Our target was a transcriptional regulator of the TetR family from Streptosporangiaceae, and the sequence shown may be only one domain of it. Many members of this family bind DNA and let go of it when a small molecule binds.

The target sequence: MVEDHDPLAWLGALLMTAYEVLGKLMGRLPVPISLPIPEGPDGPDAVEAITRARAALRDQPMDDITRSMIDRMCLEWLTVLDLGAMVRLAGAEEWRLEAMSYGINRCFALAEVVGPRLEE

The binder was a nanobody of 113 residues, and it served as our first baseline.

The starting binder sequence: QVQLQESGGGLVQAGGSLRLSCAASGNTFGINFMGWYRQAPGKEREFVAAINNKGYTAYADSVKGRFTISRDNAKNTVYLQMNSLKPEDTAVYYCASGPPPYWGQGTQVTVSS

This is the structural model for those sequences.
């Protein structure tokens, strides 16, 4: 029997894992970028932090392909956050939850490709 | 349709350990996440741990450092290793998969002082 539960709890938790992974990659850039973790009611805004990081990313002295992959991670992360907000406002349509899960997994897949490229 | 079967629950002394298992069967194509929730009497069901198909994990703050989730993709099975158990961990533990969400029937974990 399938019972109701908060489907956003674990998607939100995994989205924050993806944010931490992105932050570790940002710290390994030629000019390191700090991506602060949003904690507590007075913590930094993740959207603002990622937006600022994306602007700094454009000036990095690195190849365009790797820079583009990191930028895509940022956009995927923001897109999943917006889907989560829409789930709260308009309801937990299954396609929205599925899209969130695939977007989170794309963030992880990009991280696995980018990580080795930052060691070159 | 996905069926989830939990096992490994039981009675354990505080400070002890248990390992829960959850096997998924049926149409398991496209299951991205599996994980565990728990529900103590009179409380709402709460998130415990989740893992994706590549092994990325997330944990509730209350269990970080004590619980470890892992996954065997060939068997469509997830495990929850629970160490340093406390009476506050007493609950019915539910395996979950999704999205879309599917639930097991639950396994009781009781931690005595």
């Amino acid at each position: 029997m399938v019972e109701d539960h908060d489907p956003l709890a674990w998607l939100g938790a995994l989205l924050m894992t993806a944010y931490e992974v992105l932050g570790k990659l940002m710290g390994r850039l030629p000019v390191p970028i700090s991506l602060p973790i949003p904690e507590g009611p007075d913590g930094p805004d993740a959207v603002e932090a990622i937006t600022r990081a994306r602007a700094a990313l454009r000036d990095q002295p690195m190849d365009d392909i790797t820079r583009s992959m990191i930028d895509r991670m940022c956009l995927e992360w923001l897109t999943v956050l917006d889907l989560g907000a829409m789930v709260r406002l308009a309801g937990a349509e299954e396609w929205r939850l599925e899209a969130m899960s695939y977007g989170i997994n794309r963030c992880f897949a990009l991280a696995e490709v980018v990580g080795p490229r930052l060691e070159e | 349709q996905v069926q989830l079967q939990e096992s490994g629950g039981g009675l354990v002394q505080a400070g002890g350990s248990l390992r829960l298992s959850c096997a998924a069967s049926g149409n398991t194509f496209g299951i991205n996440f599996m994980g565990w929730y728990r529900q103590a009497p009179g409380k709402e069901r709460e998130f415990v741990a989740a893992i994706n198909n590549k092994g990325y994990t997330a944990y509730a703050d209350s269990v970080k450092g004590r619980f470890t989730i892992s996954r065997d993709n060939a068997k469509n099975t997830v495990y929850l290793q629970m160490n340093s158990l406390k009476p506050e961990d007493t609950a019915v533990y539910y395996c979950a998969s999704g999205p879309p969400p599917y639930w097991g029937q639950g396994t009781q974990v009781t931690v005595s002082s």

Both chains are numbered sequentially from their first residue, so the nanobody numbers do not follow an antibody scheme. Every complex here was modelled by computer, and every verdict on binding is a prediction drawn from those models, not a measurement.

The site was mostly helical. Its center was greasy: target residues Trp10, Leu11, Ala13 and Leu14, with Ile104 and Phe108 nearby. Around that lay polar and acidic groups, including His5, Asp6, Glu94, Asn105 and Glu112.

In the starting model, binder Phe33 in CDR1 sat in the greasy center, against target Trp10, Leu11, Leu14, Ser101, Ile104 and Asn105. Ala50 and Ala58 in CDR2 were small residues lying close to the same surface. Also in CDR2, the Asn52 side chain hydrogen-bonded to target Asn105, and Tyr56 packed on Val21, Phe108 and Glu112 while hydrogen-bonding to Glu112. The Thr57 backbone hydrogen-bonded to target Thr17. From the framework, the Tyr37 side chain reached the backbone of Asp6, Phe47 packed on Trp10 and Ala13, and Trp103 bonded to His5. CDR3 added Ala96 on Trp10 and a run of prolines along the edge.

## Asn32 and Gly35 in CDR1

The variant p.Asn32Phe + p.Gly35Ser was predicted to destabilize the complex severely. In the baseline, Asn32 only grazed target Ser101, Tyr102 and Asn105, and Gly35 sat lightly against Trp10. The model of the variant gave no dependable placement, so its new contacts cannot be read. One possible reason is bulk: both mutations enlarged a side chain where the baseline had a close fit. The two were not separated, and the baseline stayed.

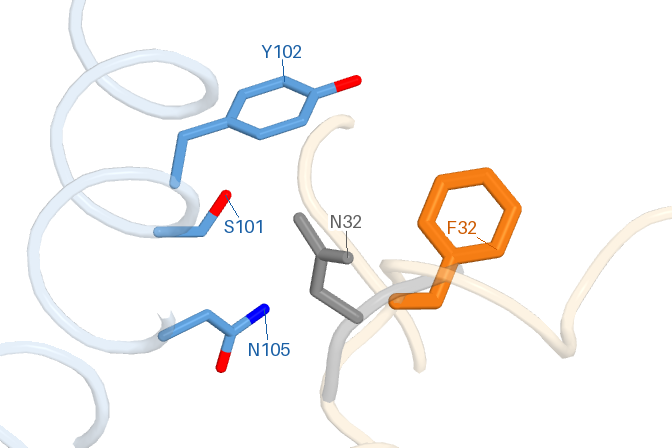
Binder p.Asn32Phe, with the old side chain in gray, the new one in orange and target residues Ser101, Tyr102 and Asn105 in blue. The close-ups each come from a single predicted structure, whose polar contacts are dashed; a bond that most other predictions lack is treated as absent in the text.

## Phe29 in CDR1

Next came p.Phe29Ser, alone, and it was expected to hurt binding badly. Phe29 had no steady contact with the target, so nothing obvious was lost at the interface itself. The modelled pose was unreliable once the change was made. Phe29 may have been supporting the nanobody's own loop, since a large aromatic side chain became a small polar one. That is an inference; the target contacts do not explain the result. The baseline was unchanged.

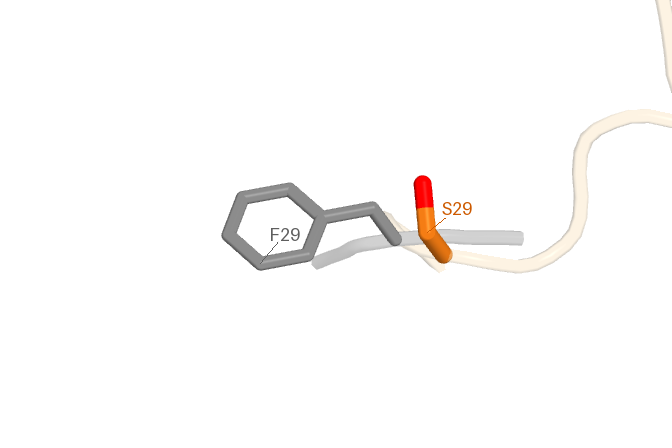
Binder p.Phe29Ser, with no target residue close enough to be drawn.

## Asn32 and Gly35 again

The variant p.Asn32His + p.Gly35Arg was predicted to be very harmful. It began from the same light contacts: Asn32 beside target Ser101, Tyr102 and Asn105, and Gly35 beside Trp10. Again the model could not place the binder with confidence. Arginine is long and charged, and probably suited the tight, greasy surroundings of Trp10 poorly. Because histidine arrived at the same time, the blame cannot be assigned. We kept the baseline.

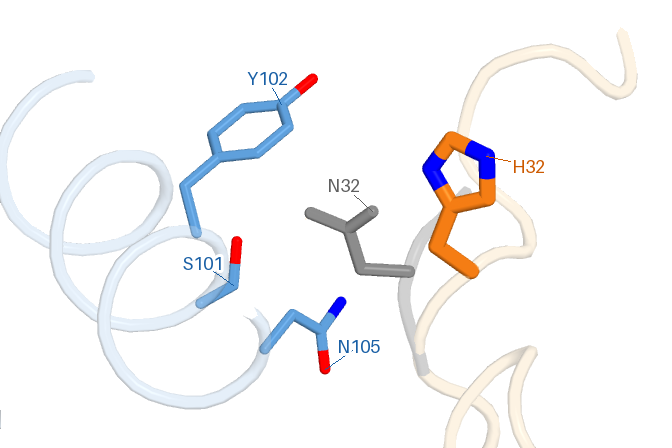
Binder p.Asn32His, laid onto the earlier design's pose, near target residues Ser101, Tyr102 and Asn105.

## Gly35 alone

With p.Gly35Leu we had a single mutation at this position, and it was predicted to destabilize the complex by a wide margin. Gly35 had touched target Trp10 only lightly. Leucine is greasy, as Trp10 is, so polarity is an unlikely culprit; its size is the simpler suspect. No trustworthy pose came back to show where the side chain would go. The baseline carried on as before.

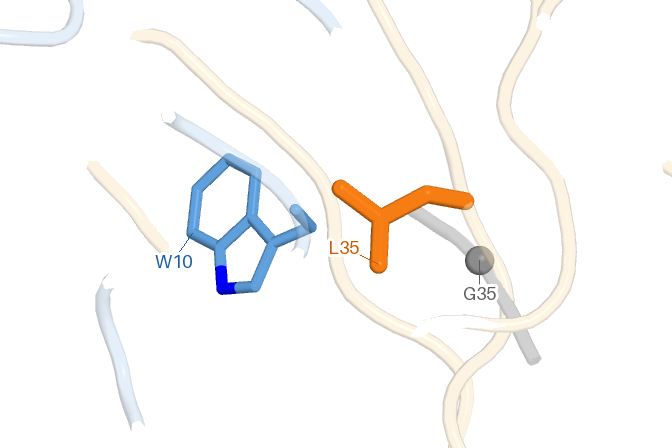
Binder p.Gly35Leu, facing target residue Trp10.

## Phe33 in CDR1 and Tyr56 in CDR2

The variant p.Phe33Leu + p.Tyr56Phe was expected to hurt a great deal. It touched two of the busiest binder residues. Phe33 filled the greasy center, against Trp10, Leu11, Leu14, Ser101, Ile104 and Asn105. Tyr56 packed on Val21, Phe108 and Glu112 and hydrogen-bonded to Glu112. Leucine kept the greasiness but gave up the aromatic ring, while phenylalanine kept the ring but lost the hydroxyl that could bond to Glu112. Either loss could matter, and the pair does not tell us which did. The new pose was too uncertain to help, and the baseline held.

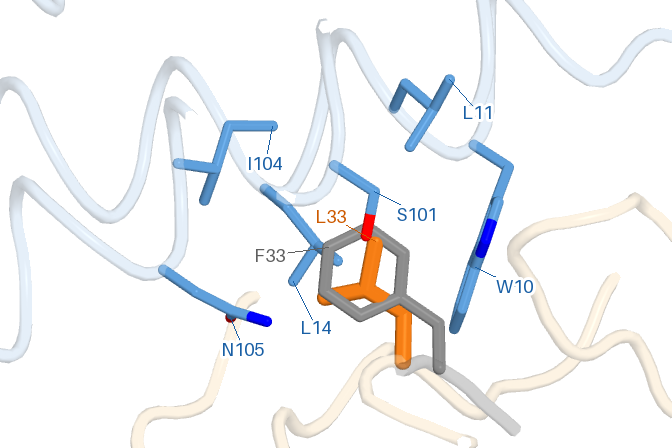
Binder p.Phe33Leu, among target residues Trp10, Leu11, Leu14, Ser101, Ile104 and Asn105.

## Asn53 in CDR2

Then p.Asn53His, by itself, which was predicted to be strongly harmful. Asn53 made only a glancing contact with target Asn105. Histidine is also polar but bulkier, so crowding is a plausible cause. The contacts do not settle it, because the variant had no reliable modelled position. The baseline did not move.

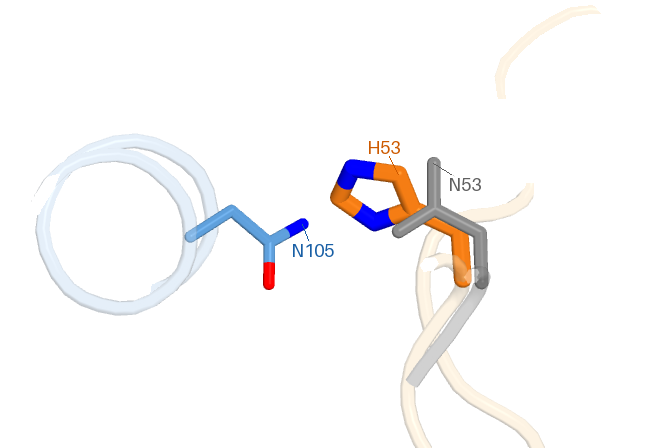
Binder p.Asn53His, laid onto the earlier design's pose, near target residue Asn105.

## Ala96 and Pro100 in CDR3

The variant p.Ala96Val + p.Pro100Asn was predicted to destabilize the complex heavily. Ala96 had packed on target Trp10, and Pro100 on Glu94. Valine added bulk against Trp10, while asparagine replaced a rigid proline with a more flexible polar residue. Either change could have upset CDR3, but the model offered no firm pose, and the mutations were not tested apart. The baseline remained in place.

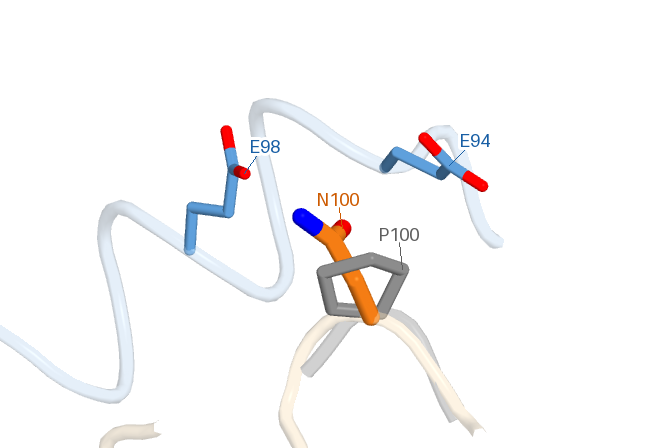
Binder p.Pro100Asn, laid onto the earlier design's pose, near target residues Glu94 and Glu98.

## Asn32 in CDR1 and Ala50 in CDR2

Here the variant was p.Asn32Thr + p.Ala50Ser, and it was expected to be very damaging. Asn32 still made only light contact with Ser101, Tyr102 and Asn105. Ala50 packed on target Trp10 and Leu14. Serine is close to alanine in size but polar, which may have suited that greasy pair less well. The shared test leaves this open, and the binder's modelled placement was again unclear. The baseline was retained.

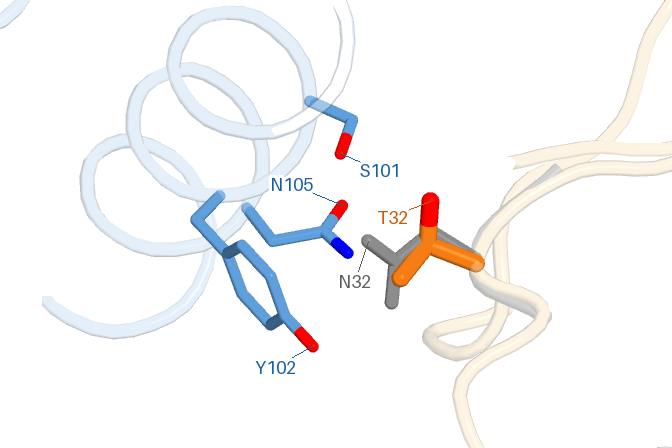
Binder p.Asn32Thr, laid onto the earlier design's pose, near target residues Ser101, Tyr102 and Asn105.

## Lys54 in CDR2

The single mutation p.Lys54Tyr was predicted to stabilize the complex, and the variant became the new baseline. Lys54 had barely reached target Glu112, despite their opposite charges. Tyr54 packed on Phe108, Ala109 and Glu112. The likely gain was aromatic surface laid against Phe108, worth more here than a loose charge attraction. Nearby, Asn32 now packed on Asn105, Asn53 hydrogen-bonded to Asn105, and Pro99 packed on Leu11, while Phe33 lost its contact with Leu11.

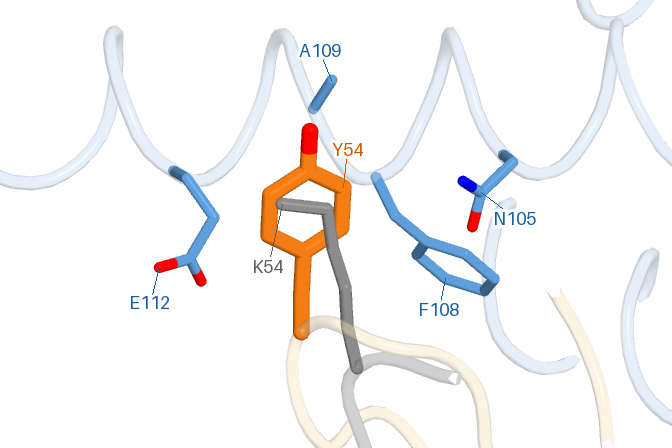
Binder p.Lys54Tyr, near target residues Asn105, Phe108, Ala109 and Glu112.

## Ala50 in CDR2 and Pro101 in CDR3

Against that baseline, p.Ala50Leu + p.Pro101Tyr was predicted to be severely harmful. This time the pose was readable. Leu50 still packed on Trp10 and Leu14, and Tyr101 gained packing on His5, Pro7 and Trp10, where Pro101 had only brushed His5. Yet Phe33 lost Ile104 and Asn105, and Tyr37 lost its packing on His5. The added bulk may have shifted the binder away from its better fit, so new contacts did not mean better predicted binding. The Tyr54 design stayed as baseline.

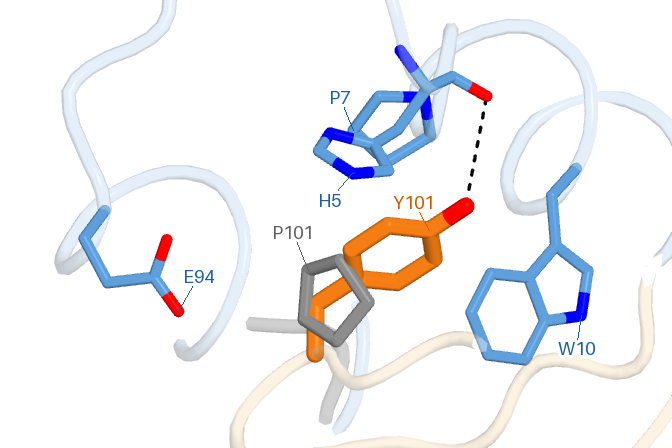
Binder p.Pro101Tyr, near target residues His5, Pro7, Trp10 and Glu94.

## Tyr54 and Tyr56 in CDR2

The variant p.Tyr54Met + p.Tyr56Leu was expected to hurt binding badly. Tyr54 had packed on Phe108, Ala109 and Glu112. Tyr56 had packed on Val21, Phe108 and Glu112, with a hydrogen bond to Glu112. Both replacements were greasy but not aromatic, and leucine could not make the hydrogen bond. That lost bond is a reasonable suspect, though the model gave no settled pose and the pair was not split. The baseline was kept.

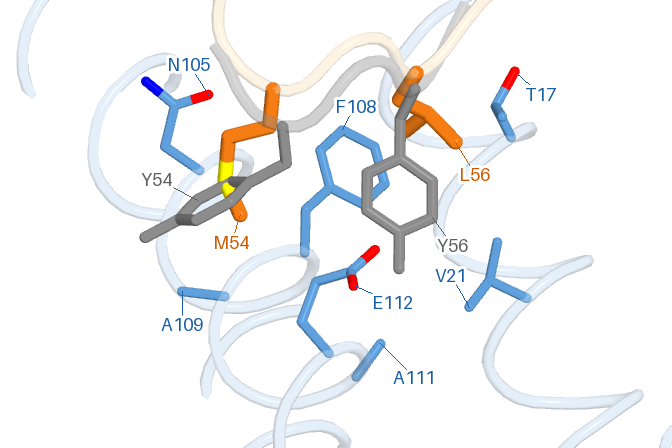
Binder p.Tyr56Leu and p.Tyr54Met, near target residues including Val21, Phe108, Ala109 and Glu112.

## Asn52 in CDR2 and Pro101 in CDR3

With p.Asn52His + p.Pro101Asn, the complex was predicted to be stabilized, and this variant became the baseline. His52 kept both roles of Asn52: the hydrogen bond to target Asn105 and the packing on Phe108. Asn101 exchanged a light touch on His5 for light touches on Glu94 and Glu98. Elsewhere, Arg45 packed on Asp4 and Pro99 on Glu98, while Asn53 lost its bond to Asn105 and Pro100 its packing on Glu94. Histidine's ring may suit Phe108 while still allowing the polar bond, but the two mutations share the credit.

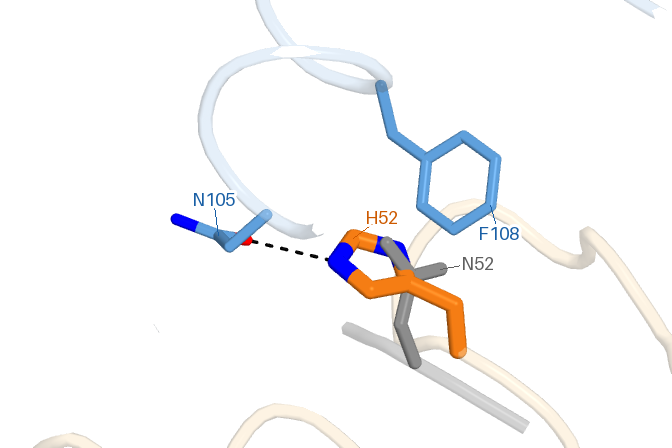
Binder p.Asn52His, near target residues Asn105 and Phe108.

## Phe33 and Gly35 in CDR1

The variant p.Phe33Val + p.Gly35Ala was predicted to be harmful, though not as drastically as many others. Phe33 had packed on Trp10, Leu14, Ser101, Ile104 and Phe108; Val33 kept only Trp10 and Leu14. Ala35 now packed on Trp10, but Ala50 no longer did. Tyr56 gained Thr17 and Asn101 gained Trp10. The smaller, non-aromatic valine probably left the greasy center underfilled, although the alanine may have contributed. The baseline stood.

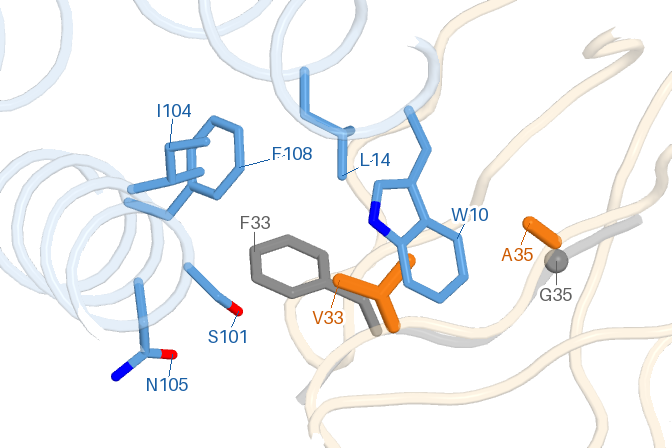
Binder p.Phe33Val and p.Gly35Ala, near target residues including Trp10, Leu14, Ser101, Ile104 and Phe108.

## Gly35 in CDR1 and Ala58 in CDR2

Next, p.Gly35Phe + p.Ala58Ile was expected to be highly disruptive. Gly35 sat lightly by target Trp10, and Ala58 packed on Ala13 and Leu14. Both replacements were greasy and much larger, so excess size is the natural inference. We could not apportion it, and the variant's pose was not dependable. No change was made to the baseline.

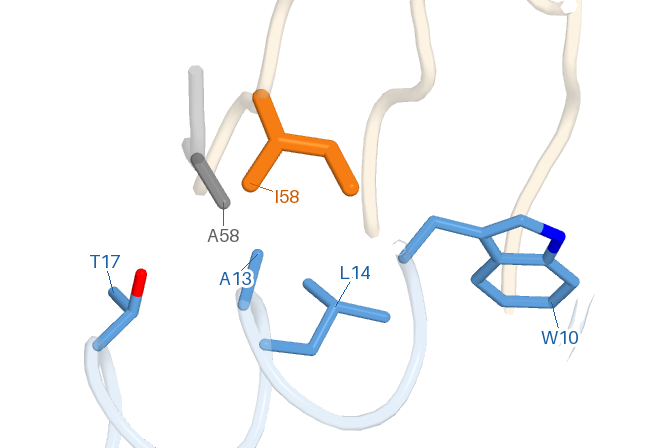
Binder p.Ala58Ile, near target residues Trp10, Ala13, Leu14 and Thr17.

## Gly35 in CDR1 and Thr57 in CDR2

The variant p.Gly35Pro + p.Thr57Tyr was predicted to destabilize the complex, to a clear but not extreme degree. Tyr57 kept the backbone hydrogen bond to target Thr17, as expected of a contact that does not use the side chain. Pro35 packed on Trp10, and Tyr37 gained a hydrogen bond to Trp10. Against that, Arg45 lost its packing on Asp4 and Ala96 lost Trp10. Proline's rigidity may have disturbed CDR1, but the joint test cannot confirm it. The baseline was left alone.

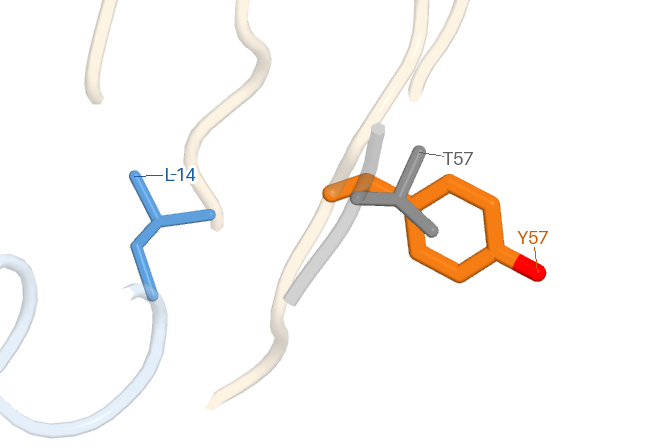
Binder p.Thr57Tyr, near target residue Leu14.

## Ala58 in CDR2 and Pro99 in CDR3

Then p.Ala58Val + p.Pro99Ser, predicted to be very harmful. Val58 still packed on Ala13 and Leu14. Ser99 gave up Leu11 and its packing on Leu97, kept Glu98, and gained a side-chain hydrogen bond to the backbone of Leu97. Around them, Phe47 lost Ala13, Ala50 lost Leu14 and Tyr56 lost its packing on Glu112. Valine's extra bulk could have pushed CDR2 outward, though the serine changed too. The baseline survived intact.

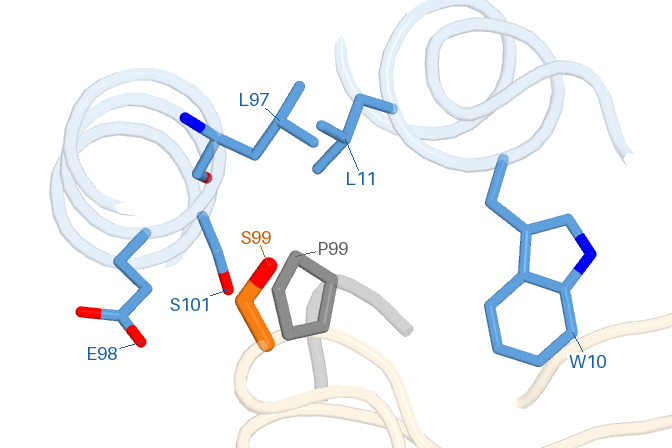
Binder p.Pro99Ser, near target residues Trp10, Leu11, Leu97, Glu98 and Ser101.

## Tyr54 alone

The single mutation p.Tyr54Leu was predicted to be harmless, leaving binding about where it was. Leu54 still packed on Phe108 and Glu112 and lost only Ala109, while Pro99 lost Glu98. A greasy side chain without a ring apparently served about as well here. With no predicted gain, the variant was not carried forward.

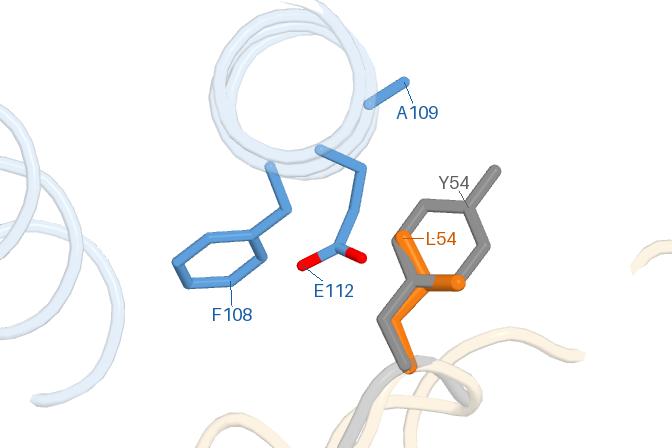
Binder p.Tyr54Leu, near target residues Phe108, Ala109 and Glu112.

## Ala50 alone

For p.Ala50Lys, also a single mutation, the prediction was of a large loss of binding. Ala50 packed on Trp10 and Leu14, both greasy. Lysine brought length and a positive charge to that spot, and either could explain the damage. The model found no convincing pose for it. The baseline was untouched.

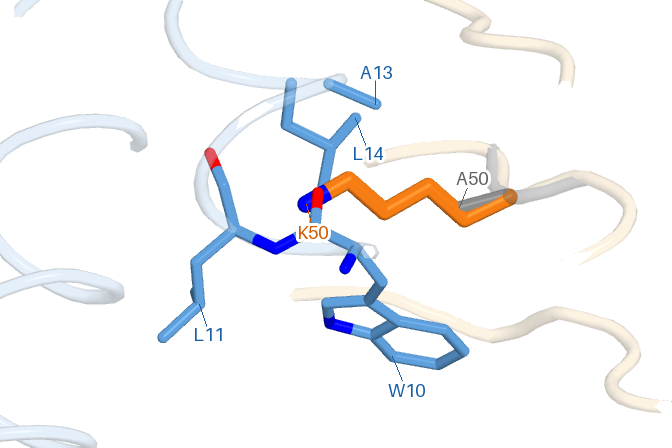
Binder p.Ala50Lys, laid onto the earlier design's pose, near target residues Trp10, Leu11, Ala13 and Leu14.

## Tyr54 in CDR2 and Pro99 in CDR3

The variant p.Tyr54Ala + p.Pro99Thr was expected to help, and it replaced the baseline. Ala54 kept only Glu112, giving up Phe108 and Ala109. Thr99 kept Leu97 and Glu98 and gave up Leu11. So predicted binding improved while listed contacts fell, and the contacts do not explain why. Nor can we say which mutation was responsible.

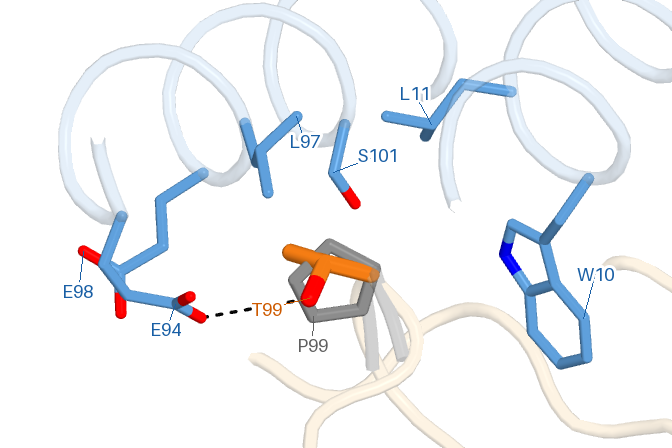
Binder p.Pro99Thr, near target residues including Leu11, Leu97, Glu98 and Ser101.

## The overall best

That variant was the best design of the run, predicted to bind far better than the start, with a confidently modelled interface. It differs from the start by p.Asn52His, p.Lys54Ala, p.Pro99Thr and p.Pro101Asn.

The final binder sequence: QVQLQESGGGLVQAGGSLRLSCAASGNTFGINFMGWYRQAPGKEREFVAAIHNAGYTAYADSVKGRFTISRDNAKNTVYLQMNSLKPEDTAVYYCASGTPNYWGQGTQVTVSS

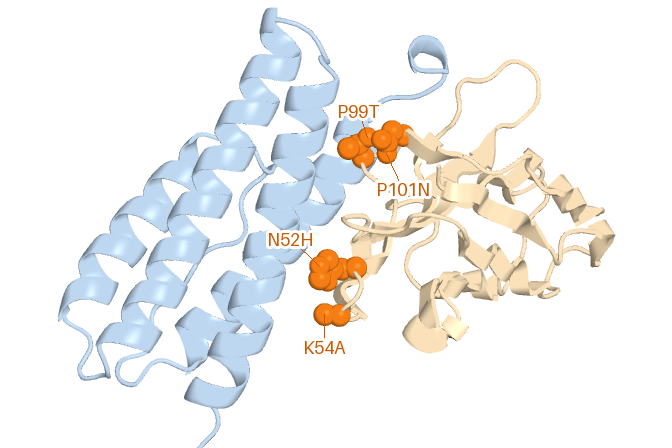
The whole final complex, with the target in pale blue, the binder in pale orange and the side chains that differ from the start as orange spheres.

## What this target wants from a binder

The predictions favor a large aromatic side chain at binder position 33, filling the greasy center around target Trp10, Leu14, Ile104 and Phe108. Leucine and valine there both came with losses, though each had a partner mutation. Tyrosine at 56 also looks worth keeping, for its packing and its bond to Glu112, with the same caution.

Around that anchor, they favor small residues. Gly35 tolerated none of its replacements, and leucine failed there alone. At Ala50, lysine failed alone, while serine and leucine failed in company. Larger residues at Ala58 appeared only in losing pairs.

At 52, a polar side chain that can bond to Asn105 and also pack on Phe108 suits the site; histidine did both. Position 54 is forgiving: tyrosine beat lysine, leucine matched tyrosine, and alanine appeared in the best design. Position 99 accepted threonine in that same pair, and position 101 accepted asparagine alongside His52.

What to avoid, then, is bulk or charge pressed against Trp10 and Leu14, and casual changes to Asn53 or Phe29, each of which was predicted to be costly alone despite little or no target contact. Counting contacts is not enough; keeping the central fit appears to matter more.